# Reading a minibinder's interface with acylphosphatase

The target is a bacterial acylphosphatase, a small enzyme that hydrolyses acyl phosphates. The site of interest covers one face of a helix, the loop after it and the neighbouring strands.

Target sequence: MFARKSRDEVEGGGAAASDAAGGDTRRIHVRFVGQVQGVGFRWTSQRVAFDLGLTGWVRNEPDGSVSMELQGPSEAVATFFTRLLESYRRFPISYTIDSKEDIPPMPGETEFSVRF

The starting minibinder, 65 residues long: MSKEDKRRIKKYTKKYKKMVKKYKKKGYSKNEIGQLAYAFAFFMFDTNSPAYIEFVKLILEIIKQ

A model of the two together, with the target as the first chain:
């Protein structure tokens, strides 16, 4: 029975609910500097976040940097950055991470949006 | 180092070995594979922790092979 136990498979003391909001939910704020505007960075970030089930937002800043908040399971948050590097392997962009900070998770967030 | 940290290191070292095989087949150089692994480690572990140091040491050994 699918809807029964094994799914709680991921619900029992740490199953699907845990994965969505449990003790493994992490939120970070990251600032990217370099060639990050005008290169599809926000679109690429949104696609990668969607594929990994991550929520948050990304925004171009007036000084040419990009700000991002990213939320989800710790492994998926870390994987986002490897996928981002992979996305630009063939058409490299030059950026550094100017800052990275763990911040409190935002309950109820369901999407990764582009902010303006 | 906590039990949780030891568990995570073991889990992710195993995943990293598989990643190395995958990306070598895709034509990634050792340097490129190292960059992907360092990005993961930087965001997955507290860089001030013994777990980060230990994981990085294991990554470097795997890349040398």
């Amino acid at each position: 029975m699918f809807a029964r136990k094994s799914r709680d498979e991921v619900e029992g003391g740490g199953a699907a609910a845990s994965d969505a909001a449990g003790g493994d939910t992490r939120r970070i704020h990251v600032r990217f500097v370099g060639q990050v505007q005008g290169v599809g960075f926000r679109w690429t970030s949104q696609r990668v976040a969607f594929d990994l089930g991550l929520t948050g937002w990304v925004r171009n800043e007036p000084d040419g940097s990009v700000s991002m908040e990213l939320q989800g399971p710790s492994e998926a948050v870390a994987t986002f950055f490897t996928r981002l590097l992979e996305s630009y392997r063939r058409f490299p962009i030059s950026y550094t991470i100017d800052s990275k900070e763990d911040i409190p998770p935002m309950p109820g967030e369901t999407e990764f949006s582009v902010r303006f | 180092m906590s039990k949780e940290d030891k568990r995570r290191i073991k889990k992710y070292t195993k995943k990293y070995k598989k990643m190395v095989k995958k990306y070598k087949k895709k034509g990634y150089s050792k340097n490129e594979i190292g960059q992907l692994a360092y990005a993961f480690a930087f965001f997955m572990f507290d860089t001030n922790s013994p777990a980060y140091i230990e994981f990085v040491k294991l990554i470097l050994e795997i890349i040398k092979q």

Every structure and binding outcome here is a computational prediction, with no assay behind it. Each candidate carries one mutation in the binder and is compared with the reference, the best design up to that point.

## 1. L36→V

Q: What verdict would you give L36→V for binding the target?

A: Unfavourable; predicted binding goes down. On the binder's second helix, L36 rests against the target's T82 and L85. The shorter valine may not reach them, though the candidate yields no reliable pose to check.

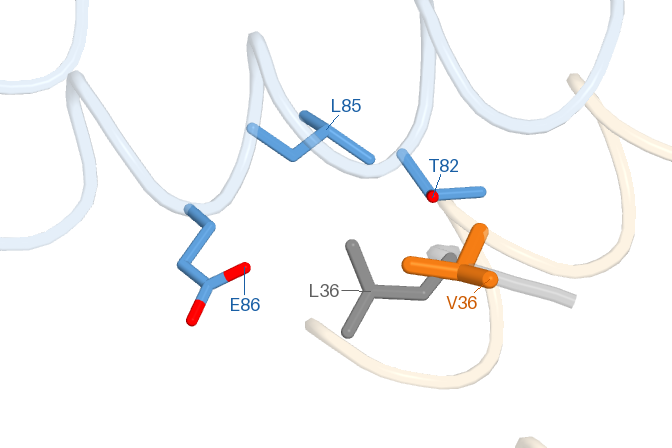
L36→V, with the old side chain in gray, the new one in orange and target residues T82, L85 and E86 in blue. Here and below, any dashes link polar atoms that lie close in one sampled model; the discussion ignores those that don't recur across predictions.

## 2. M19→R

Q: Does M19→R do anything to binding at all?

A: Yes, it greatly strengthens predicted binding. Methionine, on the binder's first helix, has no lasting target contact. In a shifted pose, arginine forms a salt bridge with the target's E75 and lies against T79, hydrogen-bonding to it. Its long reach and charged tip seem to suit this polar patch. This becomes the reference.

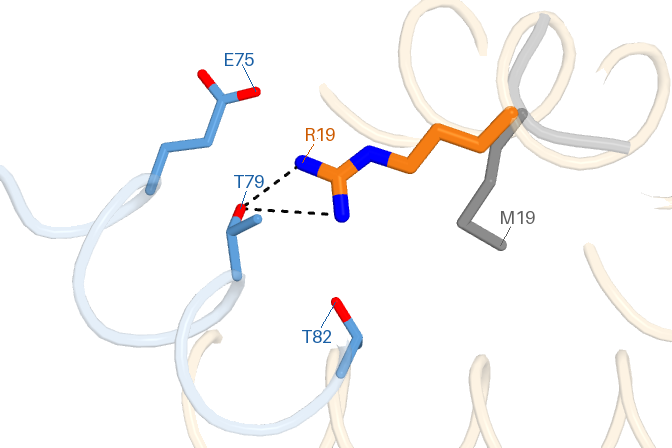
M19→R near target E75, T79 and T82, with the old binder laid onto the new pose.

## 3. L36→N

Q: Is binding to the target enhanced by L36→N?

A: No, it is predicted to be sharply diminished. Asparagine keeps leucine's contact with target L85 but loses T82, and the pose moves. Binder R19 gains a hydrogen bond to T82, apparently too little to offset putting a polar amide on a greasy patch.

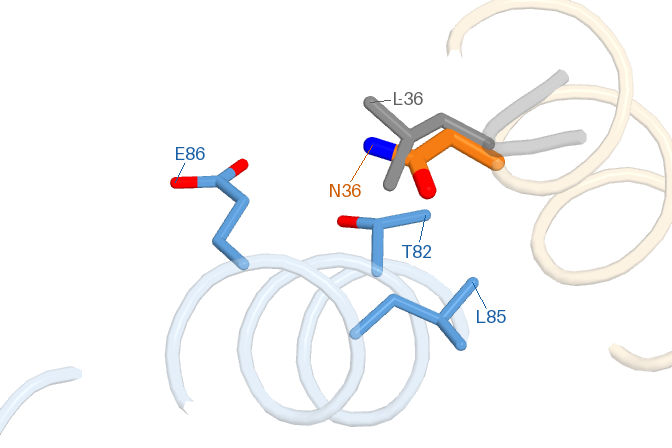
L36→N beside target T82, L85 and E86.

## 4. F40→R

Q: Does the F40→R candidate hold on to the target more tightly?

A: Seemingly not; its predicted grip loosens drastically. From the second helix, F40 covers the target's E75, A78 and T82. With arginine, no dependable pose emerges, perhaps because a flexible, charged chain cannot replace a broad nonpolar ring.

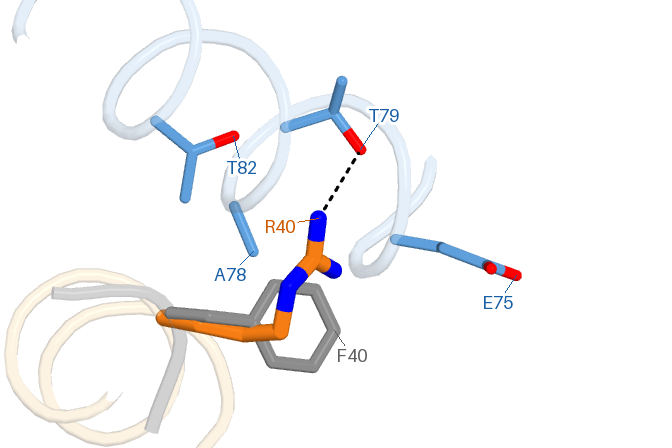
F40→R facing target E75, A78, T79 and T82.

## 5. R19→A

Q: What is the verdict on R19→A?

A: Unfavourable; computed binding falls. Alanine is too short to keep arginine's links to target E75 and T79. The pose shifts, and binder K11 and Y12 gain a salt bridge and a hydrogen bond to E75, seemingly an incomplete substitute.

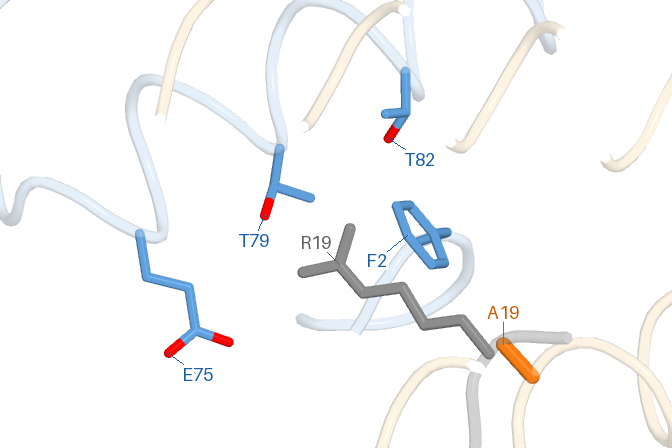
R19→A with target F2, E75, T79 and T82.

## 6. Y23→R

Q: Does Y23→R affect binding at all?

A: Yes, it weakens predicted binding. Y23, on the first helix, leans on the target's E86 and hydrogen-bonds to it. Arginine makes a salt bridge instead, and binder Y28 picks up a hydrogen bond to E86, but the pose moves and R19 no longer nestles against target T79. The ring's fit may matter more than charge pairing.

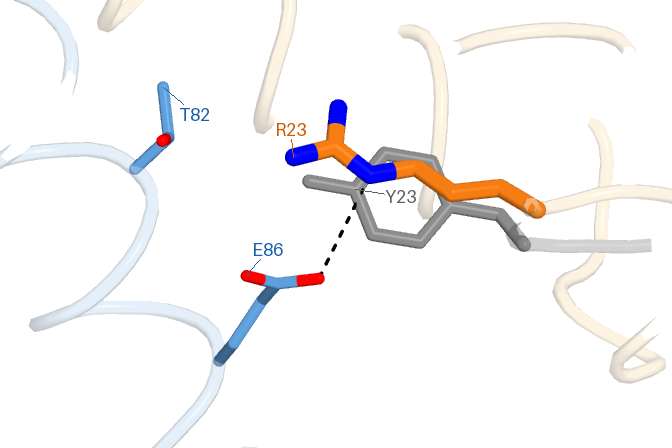
Y23→R beside target T82 and E86.

## 7. N48→E

Q: Is binding enhanced in the N48→E candidate?

A: No, the model has it diminished. Neither residue at this binder loop position touches the target consistently. The pose shifts, but the contacts do not explain the loss.

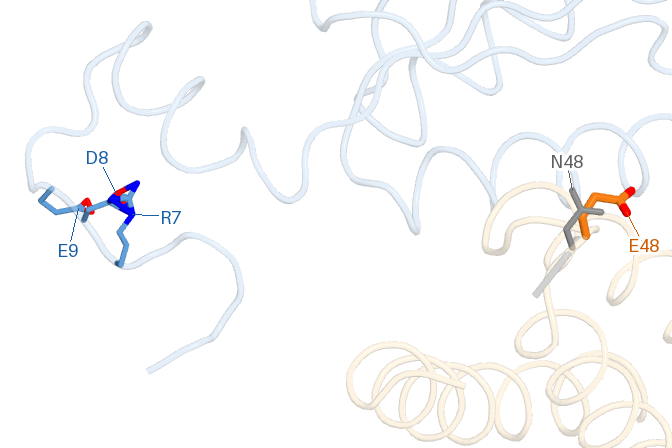
N48→E with target R7, D8 and E9.

## 8. M44→L

Q: Does M44→L give the binder a tighter hold?

A: Seemingly yes; the modelled grip tightens. Both side chains, on the second helix, sit against target S74 and A78. The pose adjusts and binder R19 gains a hydrogen bond to target T82, so the less flexible leucine may seat the binder better. The reference now carries R19 and L44.

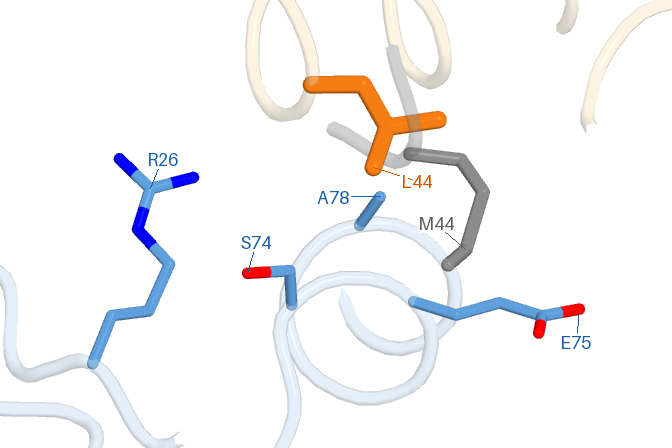
M44→L among target R26, S74, E75 and A78.

## 9. E32→L

Q: How would you judge E32→L for binding?

A: Unfavourable; expected binding drops. On the second helix, E32 forms a salt bridge with the target's R89, which leucine can only lie against. As the pose shifts, binder K26 and Y28 replace Y23 at target E86, and binder G27 loses its backbone hydrogen bond to R89. The charge pair probably anchors this end of the interface.

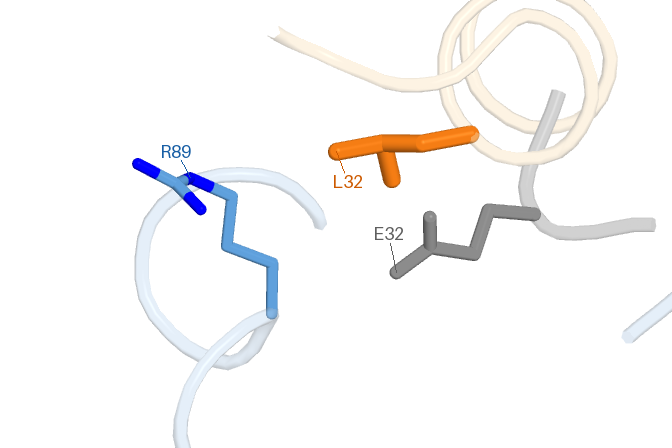
E32→L next to target R89.

## 10. Y28→W

Q: Does Y28→W make any difference to binding?

A: Yes, it weakens it in the prediction. Y28, in the loop between the binder's first two helices, contacts target R89. Tryptophan also reaches target E86, as does binder L36, but the hydrogen bonds from G27 to target R89 and from R19 to target T82 disappear. The added bulk appears to cost more than it brings.

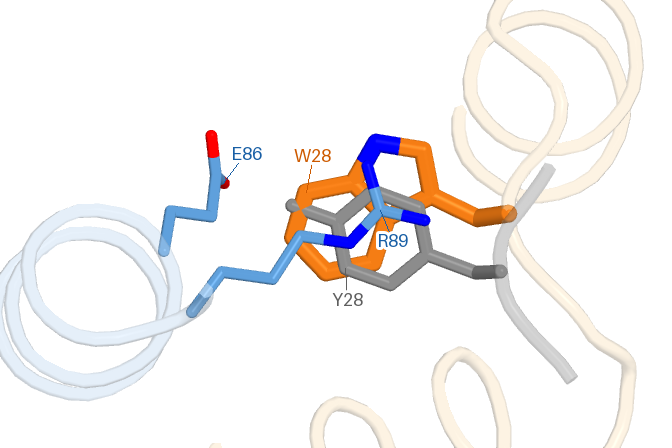
Y28→W alongside target E86 and R89.

## 11. L36→I

Q: Does L36→I enhance binding to the target?

A: No, predicted binding is greatly diminished. Isoleucine meets target T82 and L85 just as leucine does, so the contacts offer no explanation. Branching close to the backbone, a trait shared with valine, might fit this helical position poorly.

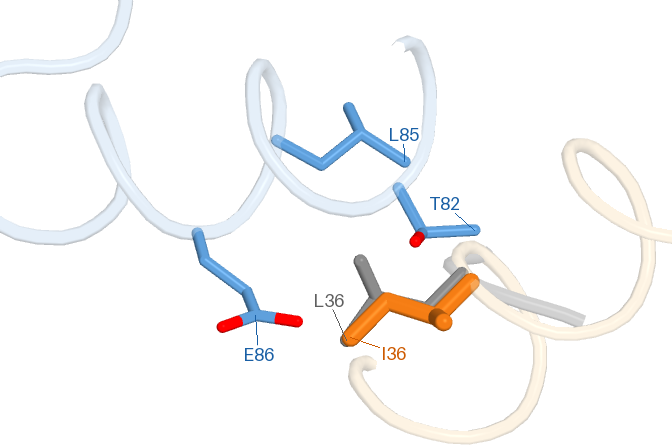
L36→I beside target T82, L85 and E86.

## 12. Y23→N

Q: Does the Y23→N candidate grip the target more firmly?

A: Seemingly not; its computed grip is far looser. Asparagine only grazes target E86, giving up tyrosine's hydrogen bond and broad contact, although binder Y28 and L36 close in on E86. Taken with the arginine result, this suggests that both reach and ring shape count.

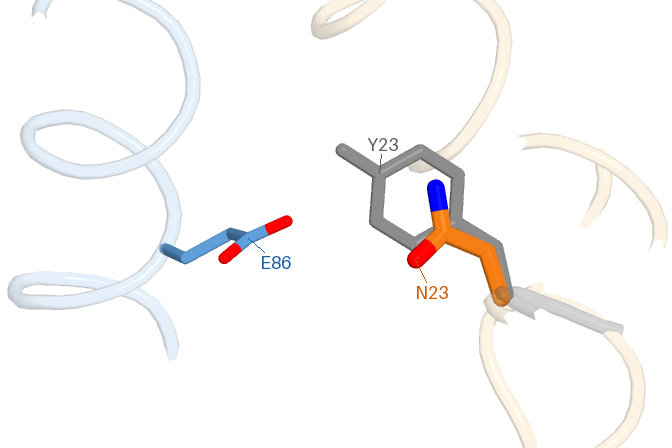
Y23→N near target E86, with the old binder laid onto the new pose.

## 13. F43→H

Q: What verdict does F43→H earn?

A: Strongly unfavourable; predicted binding plunges. From the second helix, F43 tucks between the target's helix and strands, among I28, A78, F81, I97 and K100. Histidine retains the backbone hydrogen bond to target R26 but loses I28 and I97 in a shifted pose. Its smaller, more polar ring likely underfills this mostly hydrophobic pocket.

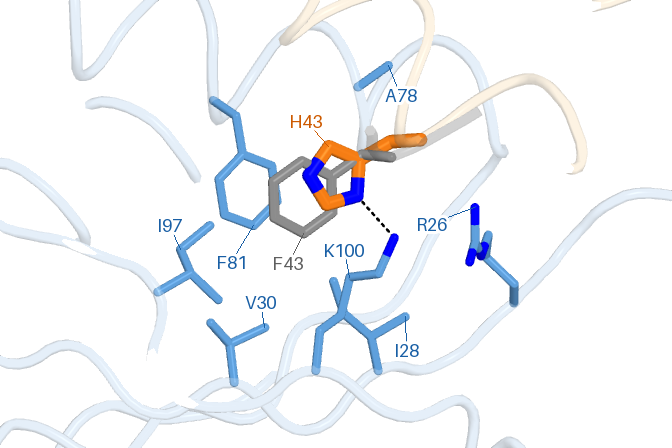
F43→H among target R26, I28, V30, A78, F81, I97 and K100.

## 14. L36→H

Q: Does L36→H do anything to binding?

A: Yes, it severely weakens modelled binding. Where leucine fits against target T82 and L85, histidine leaves the binder's placement uncertain. With valine, asparagine and isoleucine also falling short, the spot appears to need leucine's shape as well as its hydrophobicity.

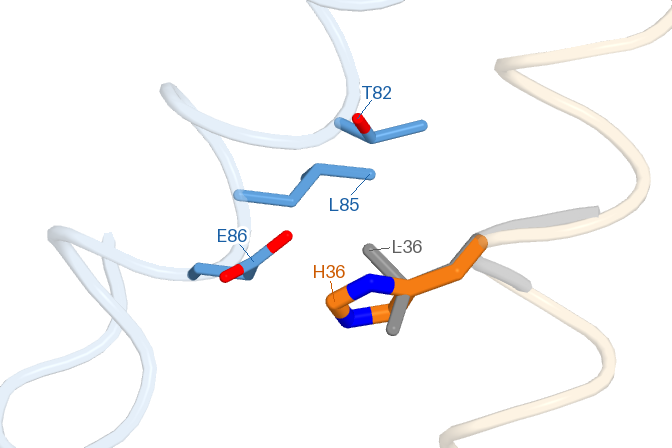
L36→H near target T82, L85 and E86, with the candidate laid onto the earlier design's pose.

## 15. A37→L

Q: Is binding enhanced by A37→L?

A: No, it is computed to be diminished. Neither side chain at this second-helix position steadily engages the target, yet binder R19 loses its hydrogen bond to target T82. The larger leucine may disturb the binder's own packing.

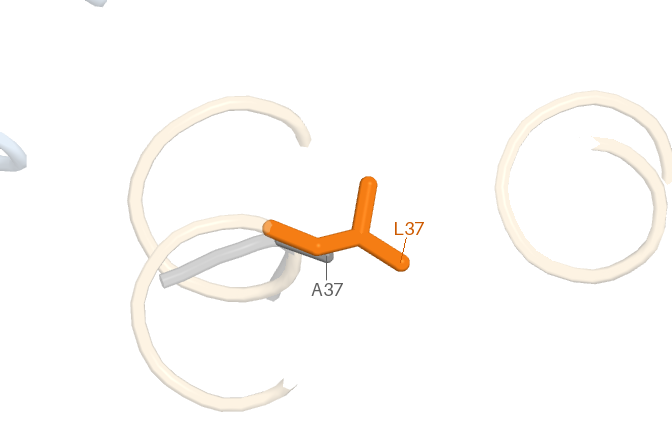
A37→L, with no target residue close enough to be drawn.

## 16. F43→Y

Q: Does the F43→Y candidate hold the target more tightly?

A: Seemingly not; its predicted grip slackens dramatically, and no trustworthy pose remains. Tyrosine adds only a hydroxyl, but the pocket that phenylalanine fills around target I28, F81 and I97 may offer it neither room nor a partner. As with histidine, polarity seems unwelcome.

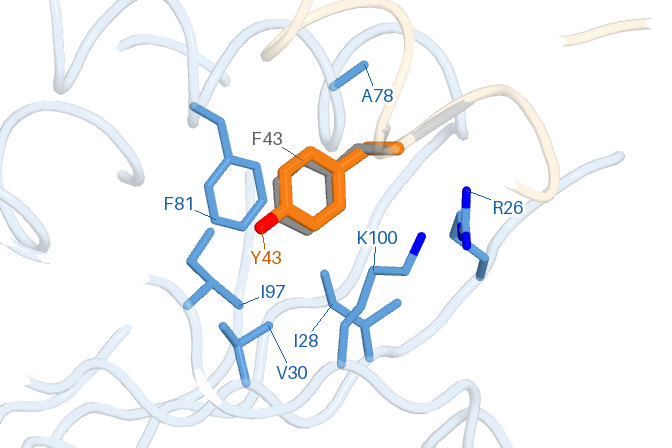
F43→Y among target R26, I28, V30, A78, F81, I97 and K100.

## 17. Y12→K

Q: What verdict would you give Y12→K?

A: Favourable; predicted binding goes up. On the first helix, tyrosine touches target E75, whereas lysine has no stable partner. Binder F40 gains contact with target T79, while R19 ends up near target R83, a potentially repulsive pairing. Long-range attraction between lysine and E75 might help, but the contacts leave the cause unclear. This becomes the reference.

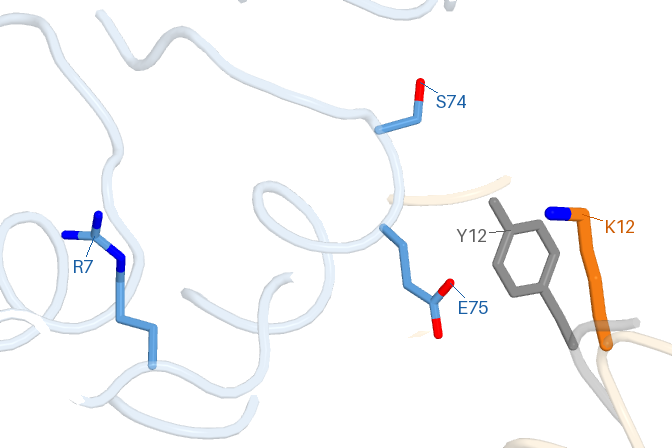
Y12→K with target R7, S74 and E75.

## What this target wants

The best design overall combines M19→R, M44→L and Y12→K. It is predicted to bind far better than the start, with a confidently modelled interface.

Final sequence: MSKEDKRRIKKKTKKYKKRVKKYKKKGYSKNEIGQLAYAFAFFLFDTNSPAYIEFVKLILEIIKQ

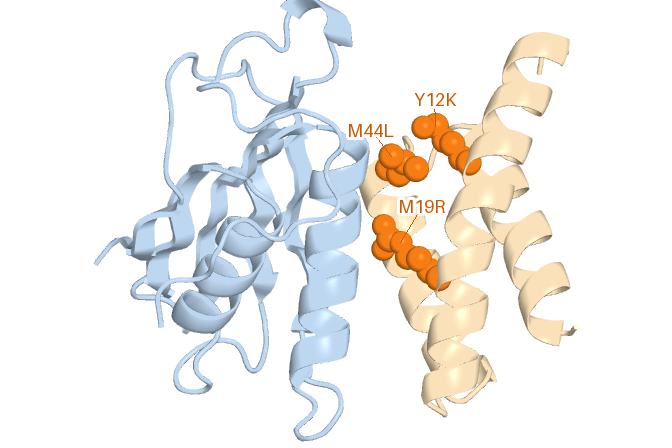
The final complex, with the target in pale blue, the binder in pale orange and the mutated side chains K12, R19 and L44 as orange spheres.

The predictions favour a hydrophobic stripe along the binder's second helix: leucine at 36 against target T82 and L85, phenylalanine at 40 over A78, T79 and T82, phenylalanine at 43 in the pocket between helix and strands, and leucine at 44 beside S74 and A78. The backbones of binder F42 and F43 hydrogen-bond to target K100 and R26, respectively.

Around that stripe, they favour well-placed polar partners. Arginine at 19 hydrogen-bonds to target T79 and T82 in the final model, where binder K15 supplies the salt bridge to E75. Tyrosine at 23 suits target E86, and glutamate at 32, together with binder G27 and Y28, holds target R89. Lysine is preferred to tyrosine at 12, despite lacking a steady contact.

The predictions argue against polar or charged replacements at 36, 40 and 43, valine or isoleucine at 36, short side chains at 19 and 23, trading the ring at 23 for a charge, and removing the charge at 32. Extra bulk at 28 or 37 and glutamate at 48 are also disfavoured.